Target: bacterial methionine--tRNA ligase.

Target sequence: MFDSLKSLDADKKASKTSEAAPAAAEKVAEKVDFSNVKIEPIFEEMVDFDTFAKSDFRAVKILACEAVPKSKKLLKFTLDDGERKDRVILSGIHEYYEPEELVGKTAIAIVNLPPRKMMGIDSEGMLISAVHEEDGHEGLNLLMVNDRIPAGAKLY

Starting binder sequence: SYVEFWDGDTSYVVFRDKNGNYRFVASEDLKLPPPESGKPIEPKDMTPEQRAIYEKLLKELKELEQ

Predicted starting complex, target first:
């Protein structure tokens, strides 16, 4: 029993370690085909630094995640934002993620948006995802960061 | 000002535009743009369900404006 658990942990570490190898990384980069990717055009209008700096982005820990009744797309997140462990954010990413794969992860949120009531629940910010188009379909990746980053760490 | 109702994955908004006309917007854009930013649905294009939602939200908005 105990050897199996260590083997599972070693397999996950070995998989990550082997993919991070310099020579393997170059070959892996050639395996990733971005040729059908389209992105939204980058804004031409500049924003001043003071305006940018008013947005408060933080690392947050996902303490709980559950589907929202009567919604196919909304997930309800209960987050540790470094000050409280009861911040709630709703995010429309259920089509891309199941709750059990997200609990325990570290994500990025903007934490100073006005609350917005969705399905009767006050959502206190927004989890940040990278969105693109590939072959006529929307692709989405929730930004998840290293779990060594503490809740409430500020992004610059 | 506006009133908003979420039904499943759709946000419904009623607001009064700068010309004094009441507008109805339905959106499934979960990037959460400003509620008033979508394309208004014209009365002739509303489904029966949308019309029921519109009438409920319109009543709520008018009560806020009293």
């Amino acid at each position: 029993m105990f050897d199996s658990l260590k083997s599972l942990d070693a397999d996950k570490k070995a998989s990550k370690t082997s993919e991070a190898a310099p020579a393997a990384a170059e070959k892996v980069a050639e395996k990733v085909d971005f040729s059908n990717v389209k992105i939204e055009p980058i804004f031409e209008e500049m924003v001043d630094f003071d305006t940018f700096a008013k947005s408060d982005f933080r690392a947050v820990k996902i303490l709980a995640c559950e589907a929202v009744p009567k919604s196919k797309k909304l997930l309800k997140f209960t987050l540790d934002d470094g000050e409280r462990k009861d911040r709630v954010i709703l995010s429309g990413i259920h089509e891309y993620y199941e709750p059990e794969e997200l609990v325990g992860k570290t994500a990025i949120a903007i934490v100073n948006l006005p609350p917005r009531k969705m399905m009767g629940i006050d959502s206190e910010g927004m989890l940040i995802s990278a969105v693109h188009e590939e072959d006529g379909h929307e692709g989405l990746n929730l930004l998840m960061v290293n779990d060594r980053i503490p809740a409430g760490a500020k992004l610059y | 000002s506006y009133v908003e109702f979420w039904d499943g994955d759709t946000s419904y908004v009623v607001f009064r535009d700068k010309n004094g006309n009441y507008r109805f917007v339905a959106s499934e854009d979960l990037k959460l743009p400003p509620p008033e930013s979508g394309k208004p649905i014209e009365p002739k294009d509303m489904t029966p369900e949308q019309r029921a939602i519109y009438e409920k939200l319109l009543k709520e908005l008018k009560e806020l404006e009293q």

All structures and effects described here were computed from predictions of the binding interface, and none was measured.

The predicted effect of the binder mutations W6->F + K31->P on binding was negative. W6, on the first strand, had rested against target M118 and M119, and loop residue K31 had formed a salt bridge with target E138. The variant could not be placed reliably on the target. A smaller ring may have covered the methionines less well, while proline removed a charge and constrained the loop, but the two effects were not separated. The starting design remained the parent sequence.

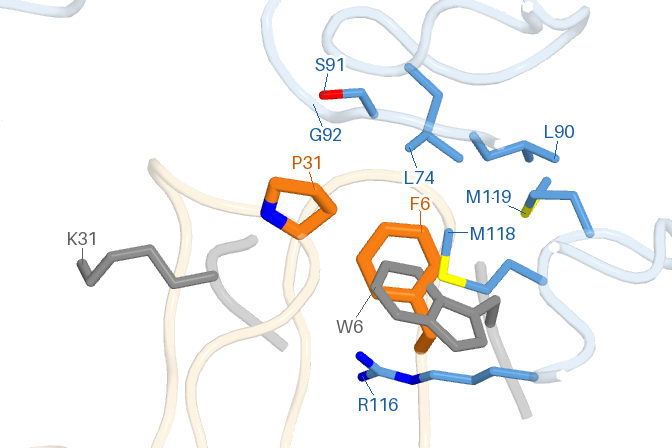
W6->F + K31->P, with old side chains in gray, new ones in orange and target residues, including G92, M118 and M119, in blue. These views use one predicted model apiece and draw its polar contacts as dashes; a bond that most other predictions lack is treated as absent in the text.

Taken alone, the D9->E variant was predicted to bind less tightly than the parent sequence. Binder loop residue D9 had nestled against target S71, K72 and K73, hydrogen bonding to the serine and to the backbone of both lysines. Glutamate kept the charge but gave no dependable complex, suggesting that one extra methylene was too much for this close fit.

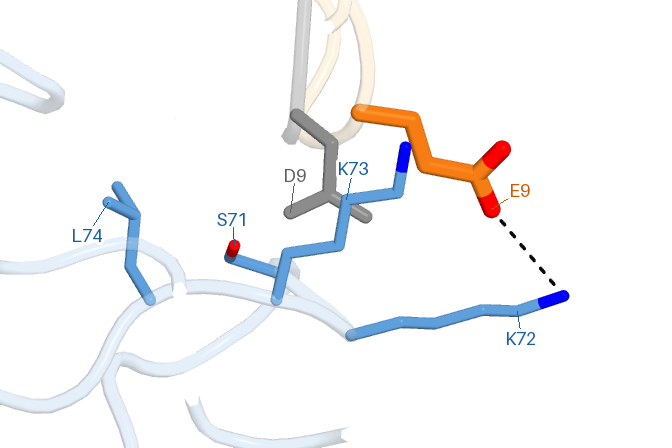
D9->E beside target S71, K72, K73 and L74.

Change: S27->D. Modelled effect on the binder's hold on the target: neither tighter nor looser. Neither side chain at this third-strand position touched the target consistently. Elsewhere, binder W6 gained a hydrogen bond to the backbone of target K117, and binder L32 lost its packing against target R116. The mutation was not kept.

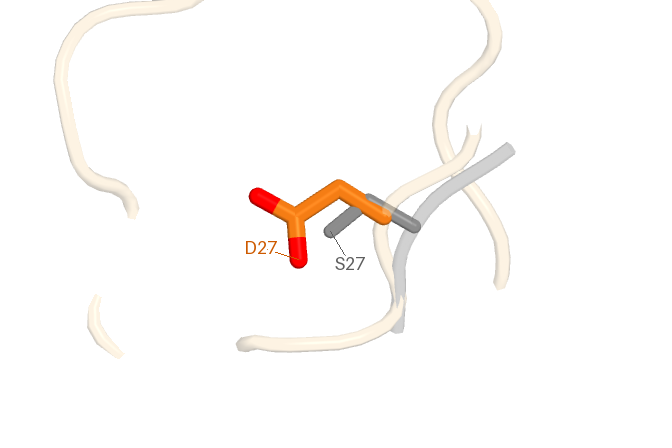
S27->D, with no target residue close enough to draw.

Against the parent sequence, the S37->T variant tied on predicted affinity and was set aside. This loop position had no lasting contact before or after, so the added methyl group probably had nothing on the target to act on.

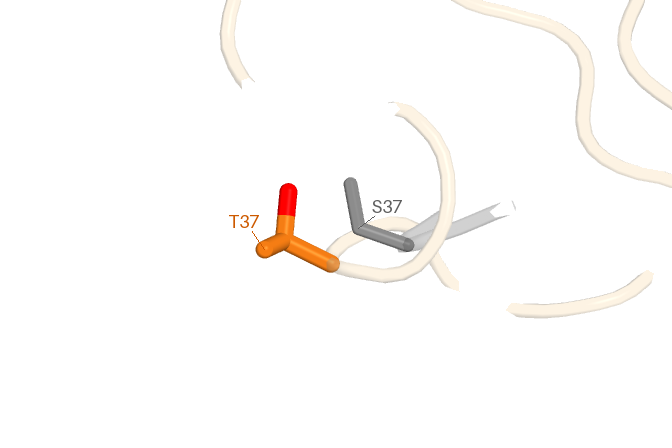
S37->T, with no target residue within drawing range.

The binder with S27->D + K31->R was predicted to outbind the parent sequence by a wide margin. D27 now formed a salt bridge with target R116. R31 retained the bridge to target E138 and also lay against target G92, I93 and L140, a plausible benefit of arginine's longer reach and flat guanidinium group.

The binder shifted as well. Its S11 gained a hydrogen bond to target R116, its E28 backbone gained one to target K73, and its D29 came near the like charge of target E138. Binder D9 gave up packing against target K72, as did binder L30 against target K73 and G92. Since S27->D alone had been neutral, the gain seemed to require R31, either by itself or together with D27. This variant became the parent sequence.

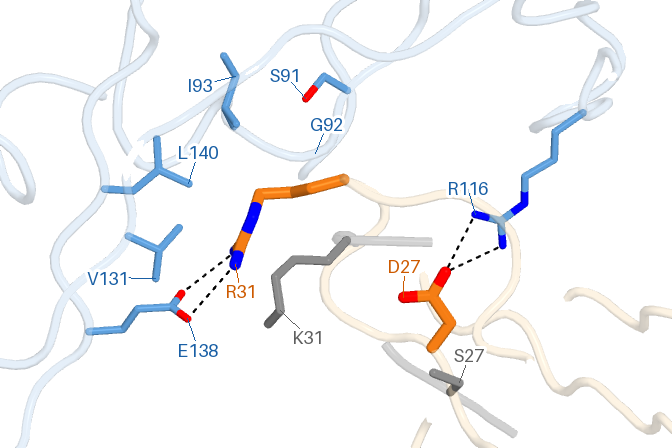
S27->D + K31->R with target G92, I93, R116, E138 and L140.

The computed effect of L30->M + P34->Y on binding was strongly negative. In the binder loop, L30 had sat against target L74 and M118 and shared a backbone hydrogen bond with target G92, while P34 had leaned on target R116. No trustworthy binding arrangement emerged. Losing either the branched leucine or the rigid proline could have unsettled the loop.

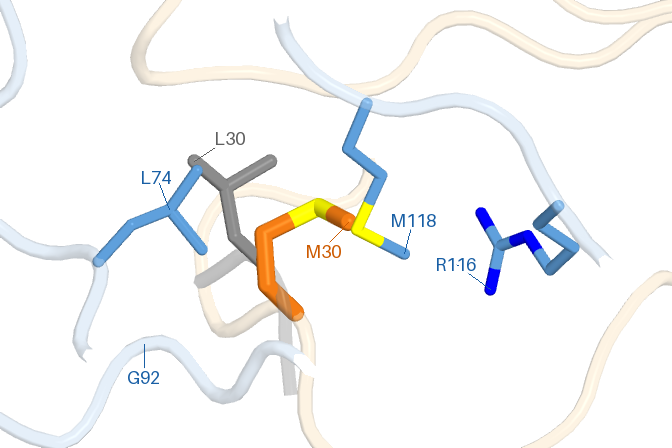
The L30->M mutation with target L74, G92, R116 and M118.

On its own, the L64->E variant was expected to bind about as tightly as the parent sequence. Position 64, in the binder's helix, made no regular target contact as either residue. Binder L32 lost its packing against target M126 at no evident cost, and the mutation was not retained.

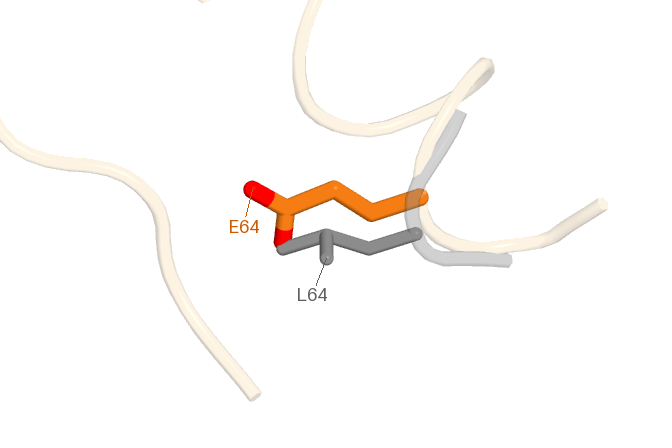
L64->E, with no target residue near enough to show.

Change: L32->Q + E42->D. Predicted effect on the binder's hold: tighter. Q32 preserved the hydrogen bond from its backbone to target R116 but, in this model, lacked the leucine's packing against target M126. Loop position 42 did not engage the target with either acid. The contacts did not explain the gain, and neither mutation was tested alone. Both were carried into the parent sequence.

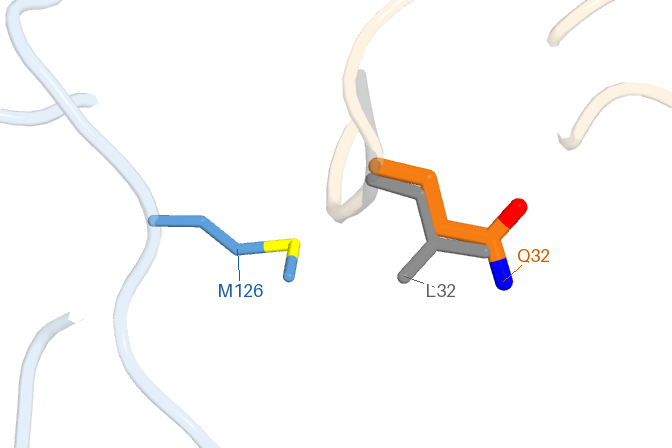
The L32->Q mutation beside target M126.

Against the parent sequence, the D27->T + L30->R variant lost heavily on predicted affinity. T27 gave up the salt bridge to target R116. R30 left the leucine's contacts with target L74 and M118, stayed against target G92 and bridged to target E95 and E138, but sat near the positive charge of target K73.

The binder moved, gaining a salt bridge from its R31 to target E40 but losing the hydrogen bonds from its S11 and E28 to target R116 and K73, respectively. The new charge pairs apparently could not make up for the displaced packing and polar contacts.

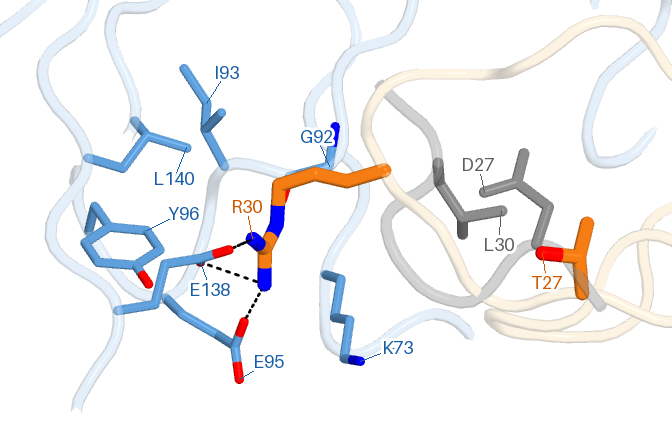
D27->T + L30->R with target K73, G92, E95 and E138.

The binder with W6->E + R31->Y fell far short of the parent sequence in predicted binding, and its position on the target became uncertain. Glutamate put a charge where W6 had covered the nonpolar target M118 and M119. Tyrosine could not reproduce the salt bridge from R31 to target E138. Either mismatch might have been responsible.

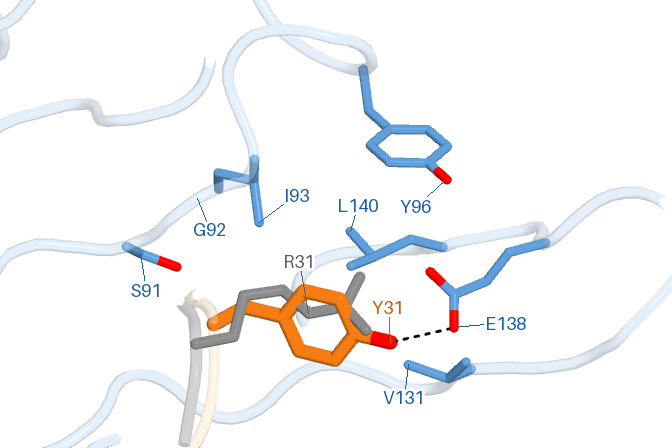
The R31->Y mutation with target I93, Y96, E138 and L140.

The modelled effect of S11->Y + E28->Q on binding was sharply negative. S11, on the second strand, had hydrogen bonded to target R116, and loop residue E28 had used its backbone to bond to target K73. The variant yielded no credible complex. Tyrosine may have crowded the target arginine, although removing a negative charge near the target lysine could also have mattered.

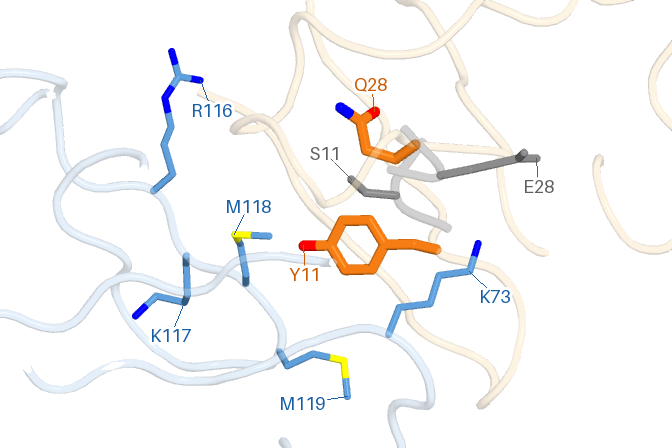
S11->Y + E28->Q with target K73, R116, K117, M118 and M119.

Taken alone, the D9->L variant was predicted to bind far less tightly than the parent sequence. Leucine is branched like aspartate, but its side chain cannot accept the hydrogen bonds that D9 had made with target S71 and the backbone of target K72 and K73. As with glutamate, no reliable placement was found, which suggested that this site needed both polarity and short reach.

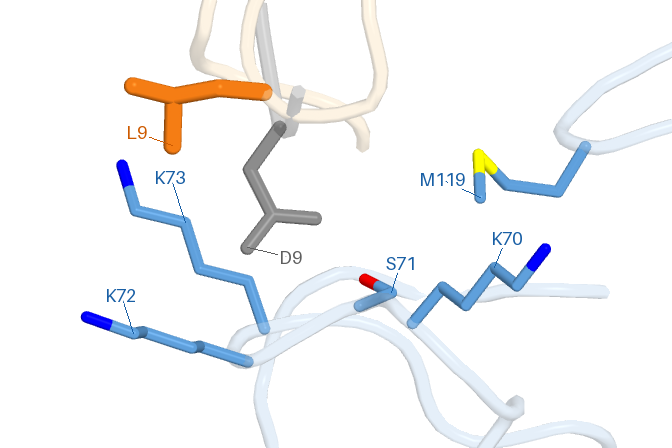
D9->L with target K70, S71, K72, K73 and M119.

Change: R31->F + P34->S. Computed effect on the binder's hold: much looser. F31 still touched target I93 and L140, but lost the contact with target G92 and the bridge to target E138. S34 did not keep the proline's contact with target R116. Binder W6 picked up target L74, while binder L30 slipped off target M118. Nonpolar packing at position 31 may have been insufficient, though the missing proline could have contributed too.

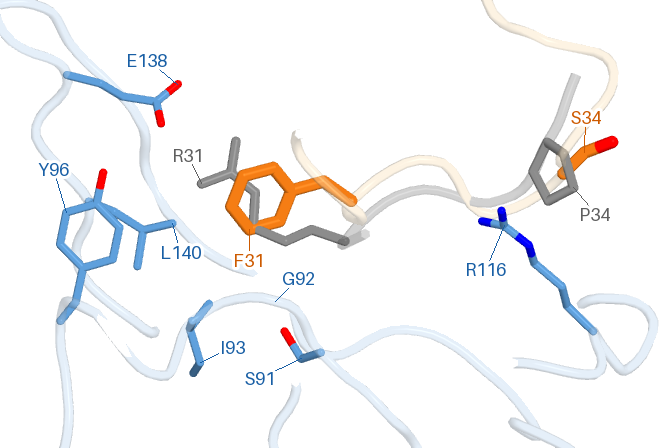
R31->F + P34->S with target G92, I93, R116, E138 and L140.

Against the parent sequence, the E4->Y + D29->Y variant lost by a large margin on modelled affinity. E4, on the first strand, had formed a salt bridge with target R116, whereas loop residue D29 had lain near the like charge of target E138. No convincing bound structure resulted. Any relief of repulsion was presumably outweighed by the lost bridge or by the bulk of the new rings.

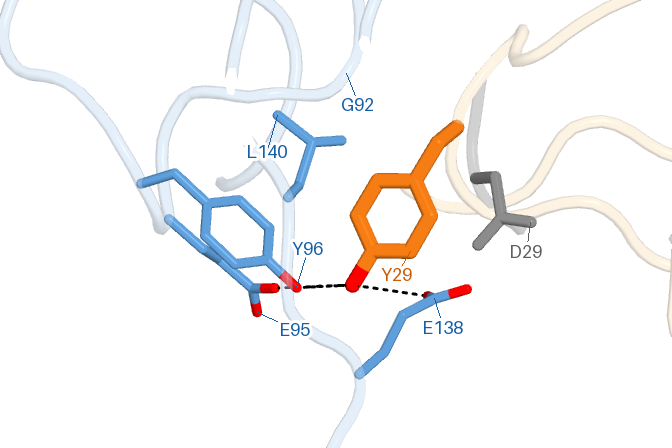
The D29->Y mutation with target G92, E95, Y96, E138 and L140.

The binder with S11->A was predicted to outbind the parent sequence. Alanine only grazed target R116, to which serine had hydrogen bonded, and binder D9 lost its bond to the backbone of target K73. These losses did not account for the gain. Possibly the hydroxyl was dispensable beside an arginine already paired with binder E4 and D27, and small size mattered more, which would also fit the tyrosine variant. A11 joined the parent sequence.

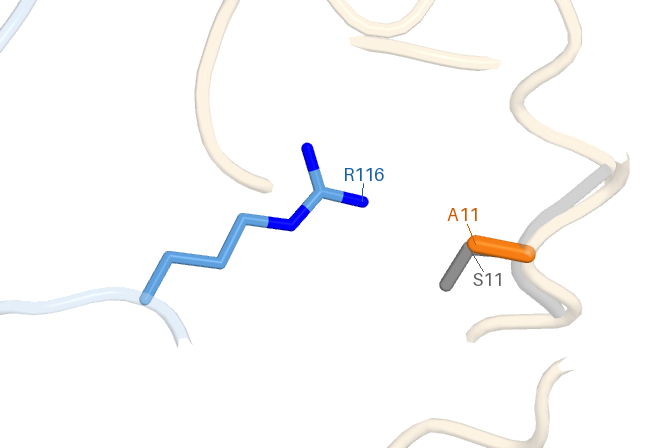
S11->A beside target R116.

The predicted effect of I41->V on binding was negative. Neither residue at this loop position made a persistent target contact, yet binder P34 lost its packing against target R116. The larger isoleucine may have supported the loop from within the binder, although no direct contact established this.

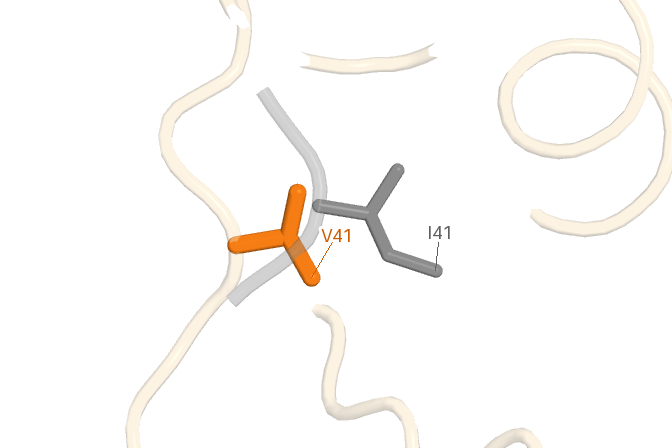
I41->V, with no target residue in drawing range.

Tried alone on the updated parent sequence, L64->E was again expected to leave binding about as tight as before. Neither leucine nor glutamate engaged the target from this helix position, consistent with its tolerance of a new charge. L64 was retained.

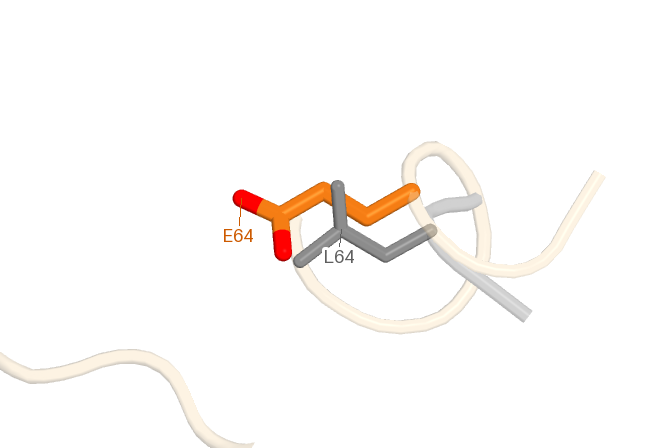
L64->E, with no target residue close enough to appear.

Change: R31->V. Predicted effect on the binder's hold: much looser. Valine reached only target G92, losing the packing against target I93 and L140 and the salt bridge to target E138. Along the binder loop, Q32 lost a contact with target M126 that was present in this parent sequence, and P35 replaced P34 against target R116. Binder D9 regained its bond to the backbone of target K73. This single mutation isolated the importance of R31, probably reflecting both its length and its charge.

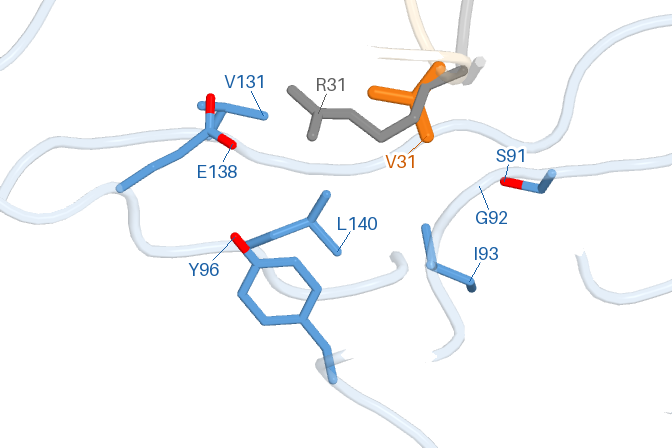
R31->V with target G92, I93, V131, E138 and L140.

The best design overall carried S11->A + S27->D + K31->R + L32->Q + E42->D. It was predicted to bind far better than the starting design, and its interface was modelled with confidence.

Final binder sequence: SYVEFWDGDTAYVVFRDKNGNYRFVADEDLRQPPPESGKPIDPKDMTPEQRAIYEKLLKELKELEQ

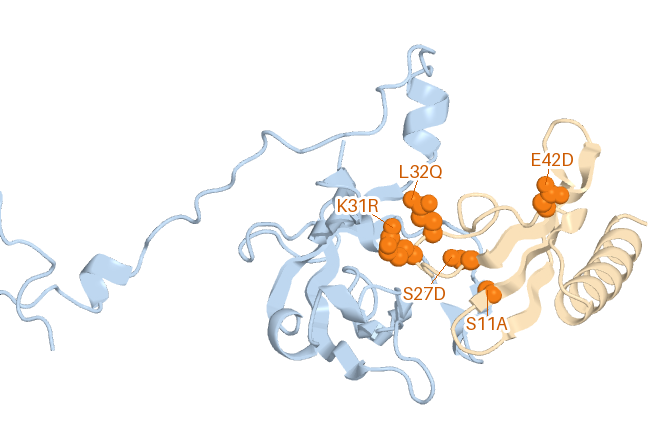
The final complex, with the target in pale blue, the binder in pale orange and side chains that differ from the start as orange spheres.

For this target, the predictions favored arginine at binder position 31, long enough to lie across target G92, I93 and L140 while pairing with target E138. They also favored acids at binder positions 4 and 27 around target R116, with a small alanine nearby at position 11. At binder position 9, a short aspartate suited the target loop from S71 to K73, where both a longer acid and a nonpolar side chain fared worse.

The favored nonpolar contacts came from binder W6 on target M118 and M119, binder L30 on target L74 and M118, and binder P33 and P34 on target L113 and R116, respectively. Binder Q32 added a backbone hydrogen bond to target R116 and packing against target M126. Support for these side chains and for the acid at position 4 was less direct, since they were changed only in pairs or, for P33, never.

The predictions argued against shortening R31 or removing its charge, and against trimming I41 even though it lay outside the interface. Variants that placed charge at binder positions 6 or 30, or bulk at position 11, were also disfavored, and extra salt bridges offered no assurance of tighter predicted binding when existing contacts were displaced.